# A nanobody against a UPF0033 domain, mutation by mutation

A cysteine, followed directly by a proline, sits in a loop at one edge of this binding site. Beside it run helices that mix leucines and valines with charged side chains. The target is a UPF0033 domain-containing protein from Gammaproteobacteria incertae sedis, and the binder is a nanobody. Every structure here is a prediction, and every binding outcome is inferred from those structures without any measurement.

Target sequence: MSEVIETLNYDRLLDVSGLICPLPVLKTKAALSHMAVGEVLKVIVTHPDSRQEFTVLCHLPEFELLAHREEGGSYLYWIKKTAGKTV

Starting nanobody: QVQLQESGGGLVQAGGSLRLSCAASGTTSSIFSMGWYRQAPGKEREFVAAIYIGGLTRYADSVKGRFTISRDNAKNTVYLQMNSLKPEDTAVYYCAVDLVFSYSGRDADYWGQGTQVTVSS

In silico complex, binder last:
Amino acid sequence: MSEVIETLNYDRLLDVSGLICPLPVLKTKAALSHMAVGEVLKVIVTHPDSRQEFTVLCHLPEFELLAHREEGGSYLYWIKKTAGKTV
Amino acid sequence: QVQLQESGGGLVQAGGSLRLSCAASGTTSSIFSMGWYRQAPGKEREFVAAIYIGGLTRYADSVKGRFTISRDNAKNTVYLQMNSLKPEDTAVYYCAVDLVFSYSGRDADYWGQGTQVTVSS
């Protein structure tokens, strides 16, 4: 894990640390629904079960996972609002 | 407008079982998640269980191993099988639904009116 193309810039921050499922993913979905296409949300979450929930979320057509990190018991996600993905 | 119809609540002795159902109607949108919350008198509403699009399930620690959530996609219905019930499970149980393409100022898009579960010792 030596190199990742990181998009560390973000347009909004959502801190859901301390919250447990399903709140982190539902609040993230709600925040993204209010954002313009092309904007990036940074999410901070601490519950380890959230990782699979964010995978489910980022398979939705409107959302693209740009990066994720683990830092000191926190999980960080950078998620871009898109116009929609076609399979 | 999504409408949620809960059923299956009631009175049961400790150690018993109940099965809750929640049917969702009135939506043309895909459902992102369906789940259950509960609220006992004088307490805040708490998460019980959820099932996400694709089948991932999640449970509160207090019910793991005793409750099972499942979904019938053809009927847009979620079920909560509650086994080994305890008096502390006594609460009003609420169905909650989130749609894939919905906007909400709340944690869940739609809520049912609730069904009472009472577990006697």
């Amino acid at each position: 894990m030596s190199e990742v193309i990181e998009t560390l810039n973000y347009d909004r921050l959502l801190d859901v640390s301390g919250l447990i499922c399903p709140l982190p993913v539902l609040k993230t979905k709600a925040a993204l629904s209010h954002m313009a296409v092309g904007e990036v949300l940074k999410v901070i979450v601490t519950h380890p079960d959230s990782r699979q929930e964010f995978t489910v979320l980022c398979h939705l057509p409107e959302f693209e996972l740009l990066a994720h990190r683990e830092e000191g018991g926190s999980y960080l996600y950078w998620i871009k609002k898109t116009a929609g993905k076609t399979v | 407008q999504v409408q949620l119809q809960e059923s299956g609540g009631g009175l049961v002795q400790a150690g018993g079982s109940l099965r809750l159902s929640c049917a969702a109607s009135g939506t043309t949108s895909s459902i992102f998640s369906m789940g259950w919350y509960r609220q006992a008198p004088g307490k805040e509403r708490e998460f019980v269980a959820a099932i996400y699009i694709g089948g991932l399930t999640r449970y509160a620690d207090s019910v793991k191993g005793r409750f099972t959530i499942s979904r019938d996609n053809a009927k847009n219905t979620v079920y909560l099988q509650m086994n080994s019930l305890k008096p502390e499970d006594t609460a009003v149980y609420y169905c909650a639904v989130d749609l894939v393409f919905s906007y909400s100022g709340r944690d869940a898009d739609y809520w049912g009116q609730g069904t009472q579960v009472t577990v006697s010792s």

Numbering runs sequentially along each chain, without an antibody scheme. Mutations are always in the nanobody, whose three binding loops are CDR1, CDR2 and CDR3. Each variant is built on, and compared with, the best design so far, initially the starting nanobody.

## R58I and V100T

Arg58, in CDR2, touches the target's Cys21, hydrogen-bonds to Gln52 and the Asp49 backbone, and forms a salt bridge with Glu53. Val100, in CDR3, rests against the target's Leu60. With both replaced, predicted affinity is far lower.

The model cannot place this variant reliably. Isoleucine gives up polar bonds and threonine makes a hydrophobic contact more polar, but their effects cannot be separated.

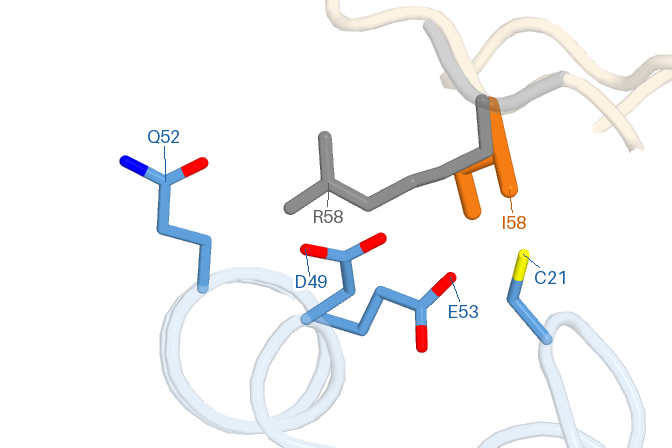
R58I is overlaid on the earlier pose near Cys21, Asp49, Gln52 and Glu53, with the old side chain gray, the new one orange and target residues blue. Here and below, any dashes link polar atoms that lie close in one sampled model; a bond that most other predictions lack is treated as absent in the text.

## F32V

Phe32, in CDR1, lies against the target's Val25, Leu26, Lys29, Val56, Leu57 and Leu60. Valine here is predicted to impair binding severely.

No dependable pose emerges. Valine is hydrophobic too, but probably too small to span this patch as the ring does.

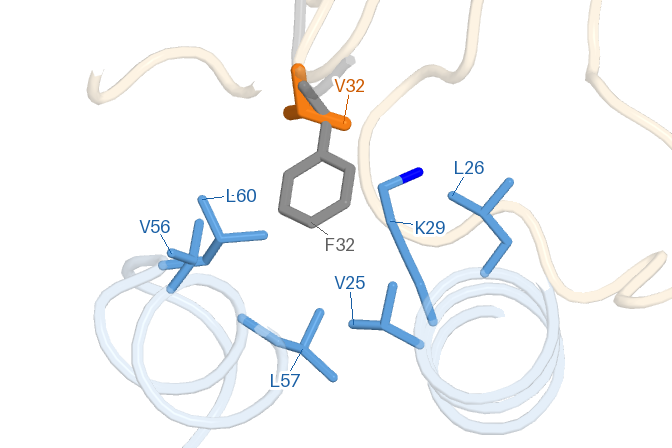
F32V is overlaid on the earlier pose among Val25, Leu26, Lys29, Val56, Leu57 and Leu60.

## R58V and F101Y

Arg58 bonds to the target's Asp49, Gln52 and Glu53, while Phe101, in CDR3, touches its Glu62. This pair comes out about level in the prediction and is not kept.

Val58 contacts Cys21 and Glu53 without polar bonds, Tyr101 only grazes Pro61 and Glu62, and the nanobody's Tyr52 gains contact with Val56. Arginine's bonds therefore seem dispensable, at least in this combination.

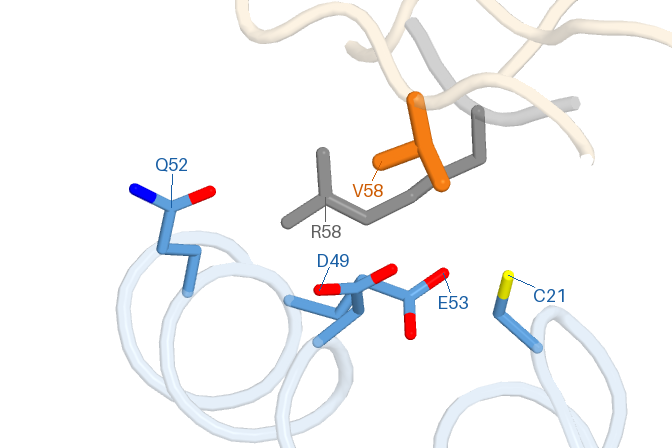
R58V is shown beside Cys21, Asp49, Gln52 and Glu53.

## D98I and Y103R

Within CDR3, Asp98 contacts the target's Leu26 and Tyr103 its His34. The double mutant is far less likely to bind, by the model.

Its placement is too uncertain to read contacts from. Removing a negative charge and adding a positive one might be unfavorable near the target's lysines, but neither mutation can be singled out.

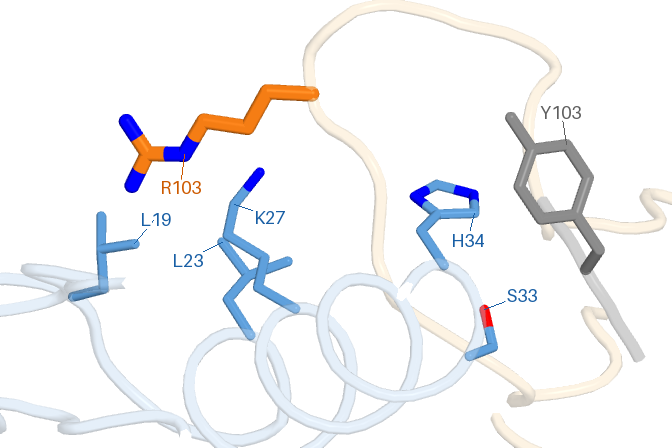
Y103R is overlaid on the earlier pose with Leu19, Leu23, Lys27, Ser33 and His34.

## D107E

Asp107, in CDR3, touches the target's Leu23 and forms a salt bridge with Lys27. Lengthening it by one methylene puts the variant far ahead in the prediction, and it becomes the best design so far.

Glu107 keeps the Leu23 contact but loses the salt bridge. Elsewhere in the loop, Ser102 gains a backbone hydrogen bond to Lys29, Tyr103 settles against Lys29 and Ala30, and Phe101 draws away from Glu62. The benefit likely comes from CDR3 sitting better along the helix.

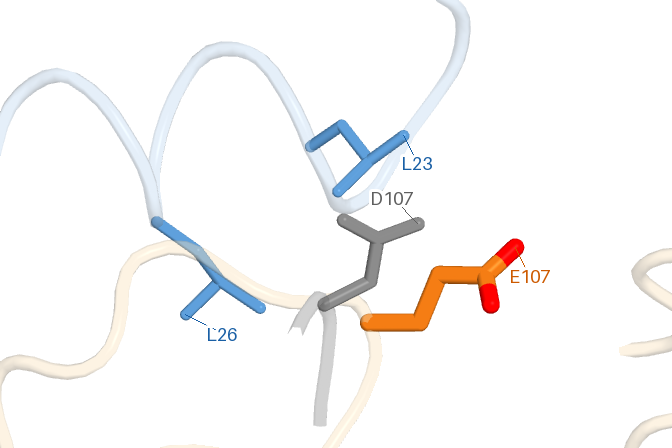
D107E is shown near Leu23 and Leu26, with the old binder overlaid on the new pose.

## D98S

Asp98 lies against the target's Leu26. With serine in its place, the variant is inferior by the score.

Ser98 merely brushes Leu26 and Lys29. Tyr103 loses its contacts with Lys29 and Ala30, Ser102 switches its backbone bond from Lys29 to Ser33, and Phe101 returns to Glu62. Serine may be too short to support the loop's new arrangement.

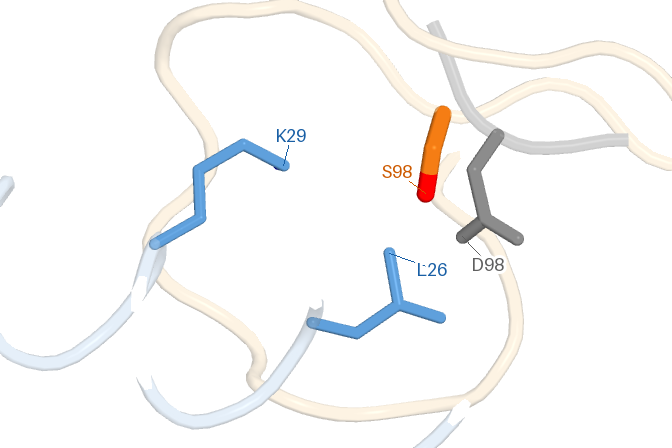
D98S is shown beside Leu26 and Lys29.

## R58N and D98N

In the best design so far, Arg58 touches the target's Cys21 and pairs with Glu53, while Asp98 touches Leu26. Two asparagines are predicted to improve binding, and both are carried forward with Glu107.

Asn58 keeps the Cys21 contact and hydrogen-bonds to Glu53 and the Asp49 backbone, while Asn98 stays against Leu26. In the nanobody framework, Tyr37 meets Pro22 and Lys64 forms a salt bridge with Asp49, although Asp61 also brings a like charge near Asp49. The compact amide at 58 may let the framework approach, but this variant cannot divide the credit.

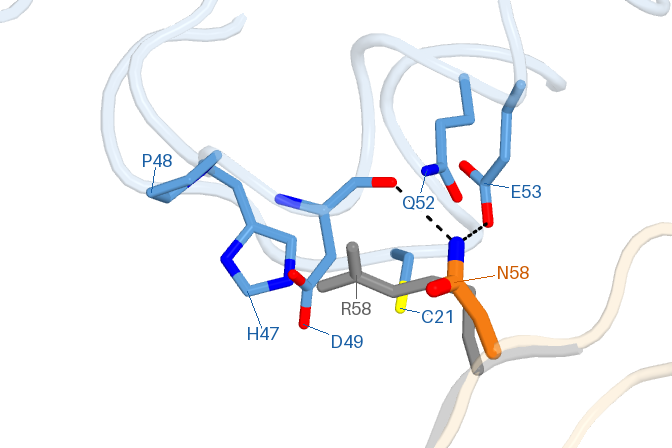
R58N is shown with Cys21, His47, Pro48, Asp49, Gln52 and Glu53.

## G105D

Gly105, in CDR3, skims the target's Leu23, Leu26, Lys27 and Ala30. Predicted affinity is much lower with aspartate.

Asp105 only brushes Lys27 and Ala30, forming no salt bridge. Tyr37 leaves Pro22, and a backbone bond from Val100 to Lys29 disappears. Glycine probably allows a close approach or a backbone turn that a side chain disrupts.

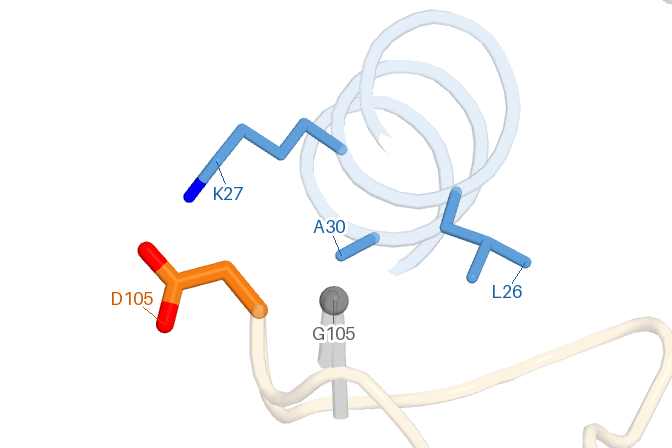
G105D is shown beside Leu26, Lys27 and Ala30.

## F32W

Phe32 covers the largely hydrophobic patch that includes the target's Val25, Leu26 and Leu57. Tryptophan comes out far behind in the prediction.

Trp32 still reaches Lys29, Val56 and Leu60 but loses Val25, Leu26 and Leu57. The larger ring apparently cannot seat as deeply. Together with the valine result, this suggests a close fit to phenylalanine.

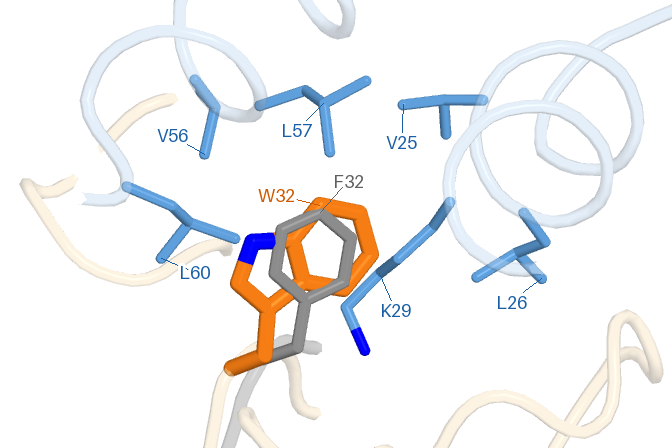
F32W is shown among Val25, Leu26, Lys29, Val56, Leu57 and Leu60.

## L99V and F101Y

Leu99, in CDR3, hydrogen-bonds through its backbone to the target's Lys29, and Phe101 lightly touches Lys29 and Glu62. By the model, this variant is much less likely to bind.

It has no trustworthy pose. F101Y was tolerated in an earlier pair, so suspicion falls on valine, whose branching near the backbone could distort the loop. The background has changed, however, and neither mutation is isolated.

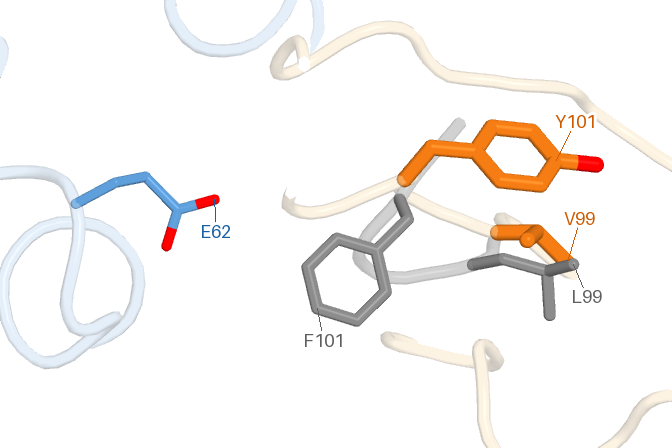
L99V and F101Y are overlaid on the earlier pose, with the target's Glu62 drawn.

## S102G

Ser102, in CDR3, makes a backbone hydrogen bond to the target's Lys29. Removing its side chain is predicted to impair binding greatly.

Gly102 loses that bond and just grazes Lys27, while Asn58 slips off Cys21. A backbone bond depends on loop shape, which serine may help to hold.

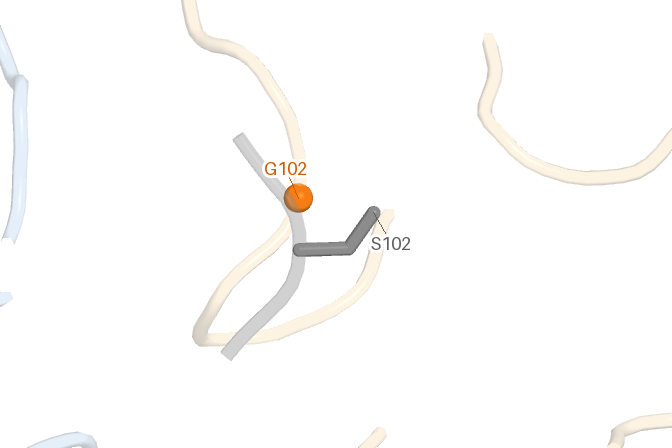
S102G is shown with the old binder overlaid on the new pose and no target residue close enough to draw.

## N58G and G105A

Asn58 touches the target's Cys21 and bonds to Asp49 and Glu53, while Gly105 skims the helix around Lys27. The variant is far inferior by the score.

Gly58 retains only a faint Cys21 contact, Ala105 scarcely reaches Lys27 and Ala30, and Tyr103 loses Ala30. Missing hydrogen bonds at 58 and crowding at 105 are both plausible causes.

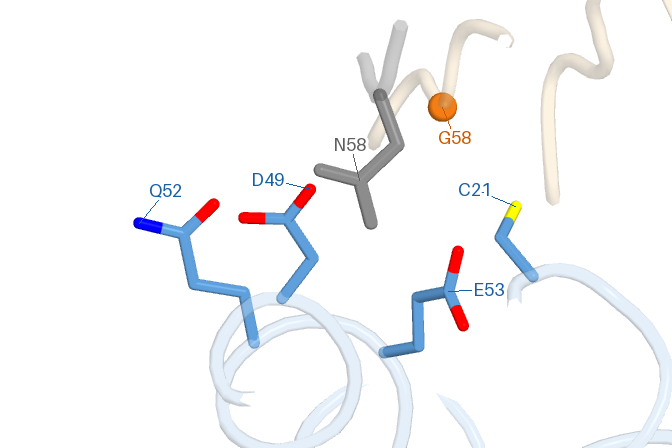
N58G is shown beside Cys21, Asp49, Gln52 and Glu53.

## S102Y

Here tyrosine replaces Ser102, whose backbone bonds to the target's Lys29. Predicted affinity is far lower.

The model finds no convincing arrangement for the complex. A bulky ring may be incompatible with the loop shape that serine supports.

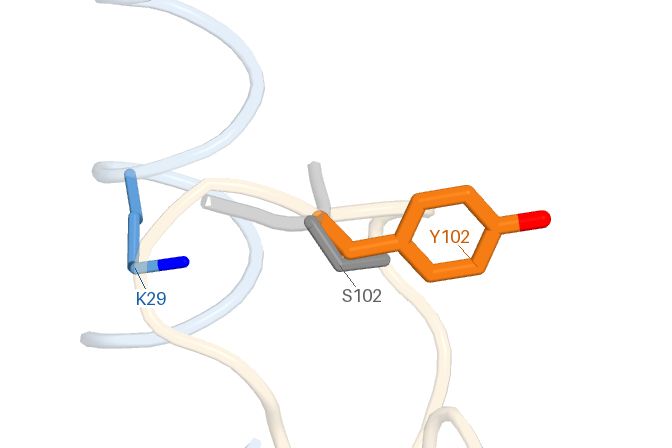
S102Y is overlaid on the earlier pose near Lys29.

## Y52N

Tyr52, in CDR2, both leans on the target's Glu53 and hydrogen-bonds to it. Asparagine leaves the design far behind in the prediction.

Asn52 touches Val56 instead. Asn58 also loses its bond to the Asp49 backbone, and Tyr37 loses Pro22. Asparagine can donate hydrogen bonds, but it seemingly lacks the reach and flat surface that tyrosine offers Glu53.

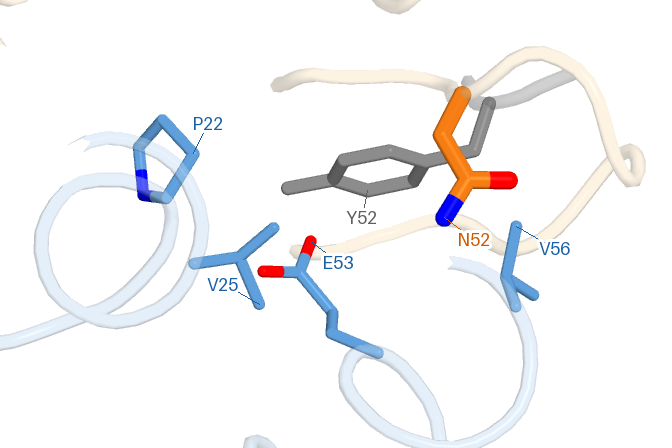
Y52N is shown with Pro22, Val25, Glu53 and Val56.

## V100E and Y103K

Val100 touches the target's Leu60 and bonds through its backbone to Lys29, while Tyr103 lies along Lys29, Ala30 and Ser33. The two charged replacements are predicted to impair binding sharply.

Glu100 preserves both of valine's contacts. Lys103 shifts toward Ser33 and His34, making a backbone bond with the latter. Elsewhere, Tyr52 gains Val25 and Phe32 loses Leu57. The cost could lie in the lost ring, the charge beside Leu60, or both.

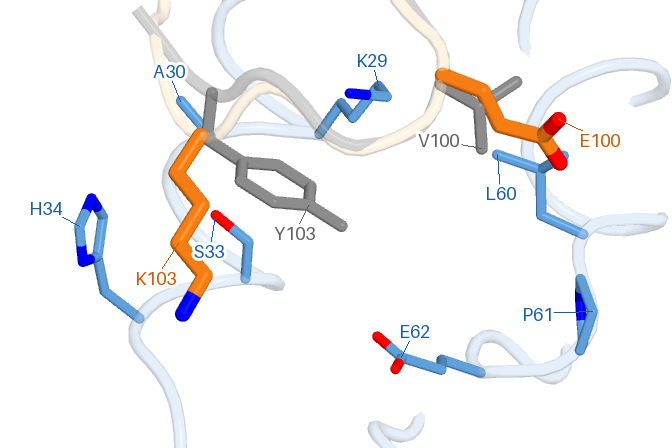
V100E and Y103K are shown with Lys29, Ala30, Ser33, His34, Leu60, Pro61 and Glu62.

## N98D

Asn98 rests against the target's Leu26, and this mutation restores the starting aspartate. The variant is much less likely to bind, by the model.

Asp98 keeps Leu26 and even gains a salt bridge with Lys29. Phe101 regains Glu62, but Tyr37 loses Pro22 and Tyr103 loses Ala30. This single reversal shows that Asn98 matters in this background, perhaps because a charge is costly to bury beside leucine or pulls the loop out of place.

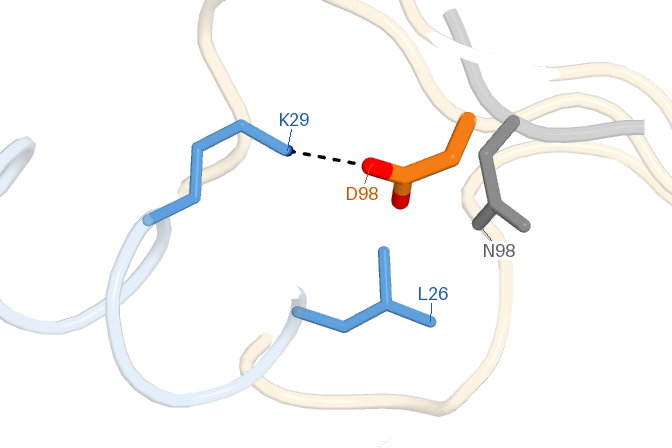
N98D is shown beside Leu26 and Lys29.

## S102F

Ser102, with its backbone bond to the target's Lys29, now becomes phenylalanine. By the score, the result is greatly inferior.

As with tyrosine, no reliable pose is found, so tyrosine's hydroxyl is unlikely to have been the problem. The glycine and aromatic results together suggest that this position needs a small side chain.

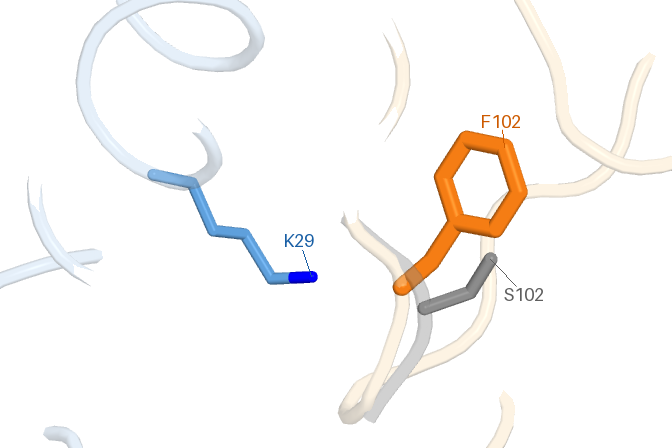
S102F is overlaid on the earlier pose near Lys29.

## I53F

Ile53, in CDR2, makes only glancing contact with the target's Val56. Predicted affinity is essentially unchanged with phenylalanine, and the mutation is not kept.

Phe53 lies against Val56, His59 and Leu60. The contacts do not explain why this wider footprint brings no gain.

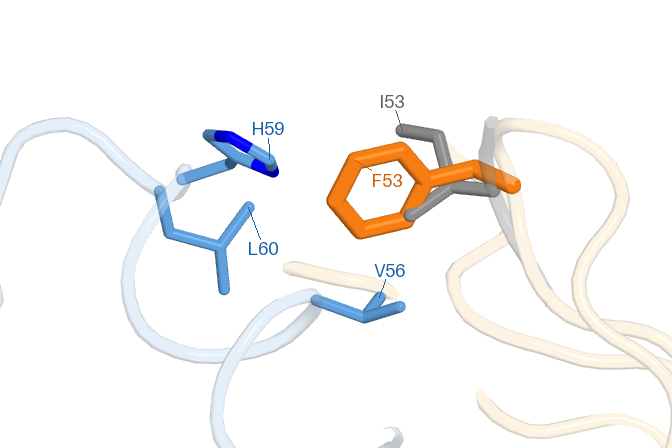
I53F is shown beside Val56, His59 and Leu60.

## The resulting design

The best design overall carries R58N, D98N and D107E. It comes out far ahead of the starting nanobody in the prediction, with a confidently modelled interface.

Final nanobody: QVQLQESGGGLVQAGGSLRLSCAASGTTSSIFSMGWYRQAPGKEREFVAAIYIGGLTNYADSVKGRFTISRDNAKNTVYLQMNSLKPEDTAVYYCAVNLVFSYSGREADYWGQGTQVTVSS

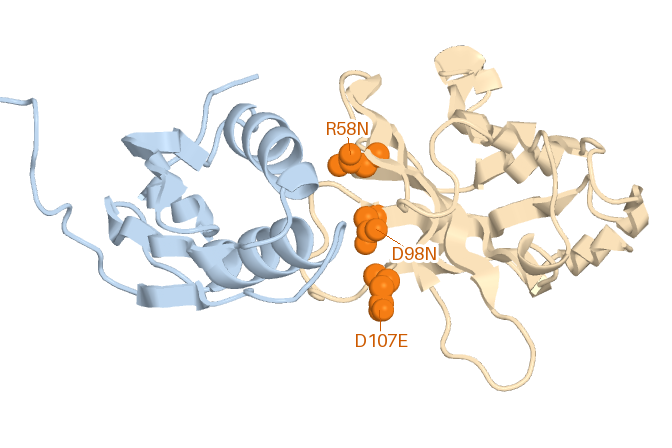
The whole final complex is shown with the target pale blue, the binder pale orange and the side chains that differ from the start as orange spheres.

## What this target wants from a binder

The predictions favor phenylalanine at binder position 32, covering the target's hydrophobic patch, with neither valine nor tryptophan an adequate substitute. Toward the target's acidic Asp49 and Glu53, they favor hydrogen-bond donors: Tyr52 for its reach, and Asn58, though its benefit was never isolated. The binder's Tyr37 and Phe47 cover the cysteine-proline loop and its Leu56 meets the helix around Glu53, but these were never varied.

In CDR3, the predictions favor neutral Asn98 against the target's Leu26, small Ser102, glycine at 105 and glutamate at 107. This loop presents the backbones of Leu99, Val100 and Ser102 to the target's Lys29 and lays Tyr103 along the helix. Leu99, Val100 and Tyr103 were changed only in paired mutations, so their side-chain requirements are less certain.

The predictions argue against glycine or aromatic rings at 102 and aspartate at 98 or 105. They also caution against adding contacts for their own sake: a larger ring at 53 gains nothing, and a salt bridge to the target's lysines appears to matter less than a well-seated CDR3.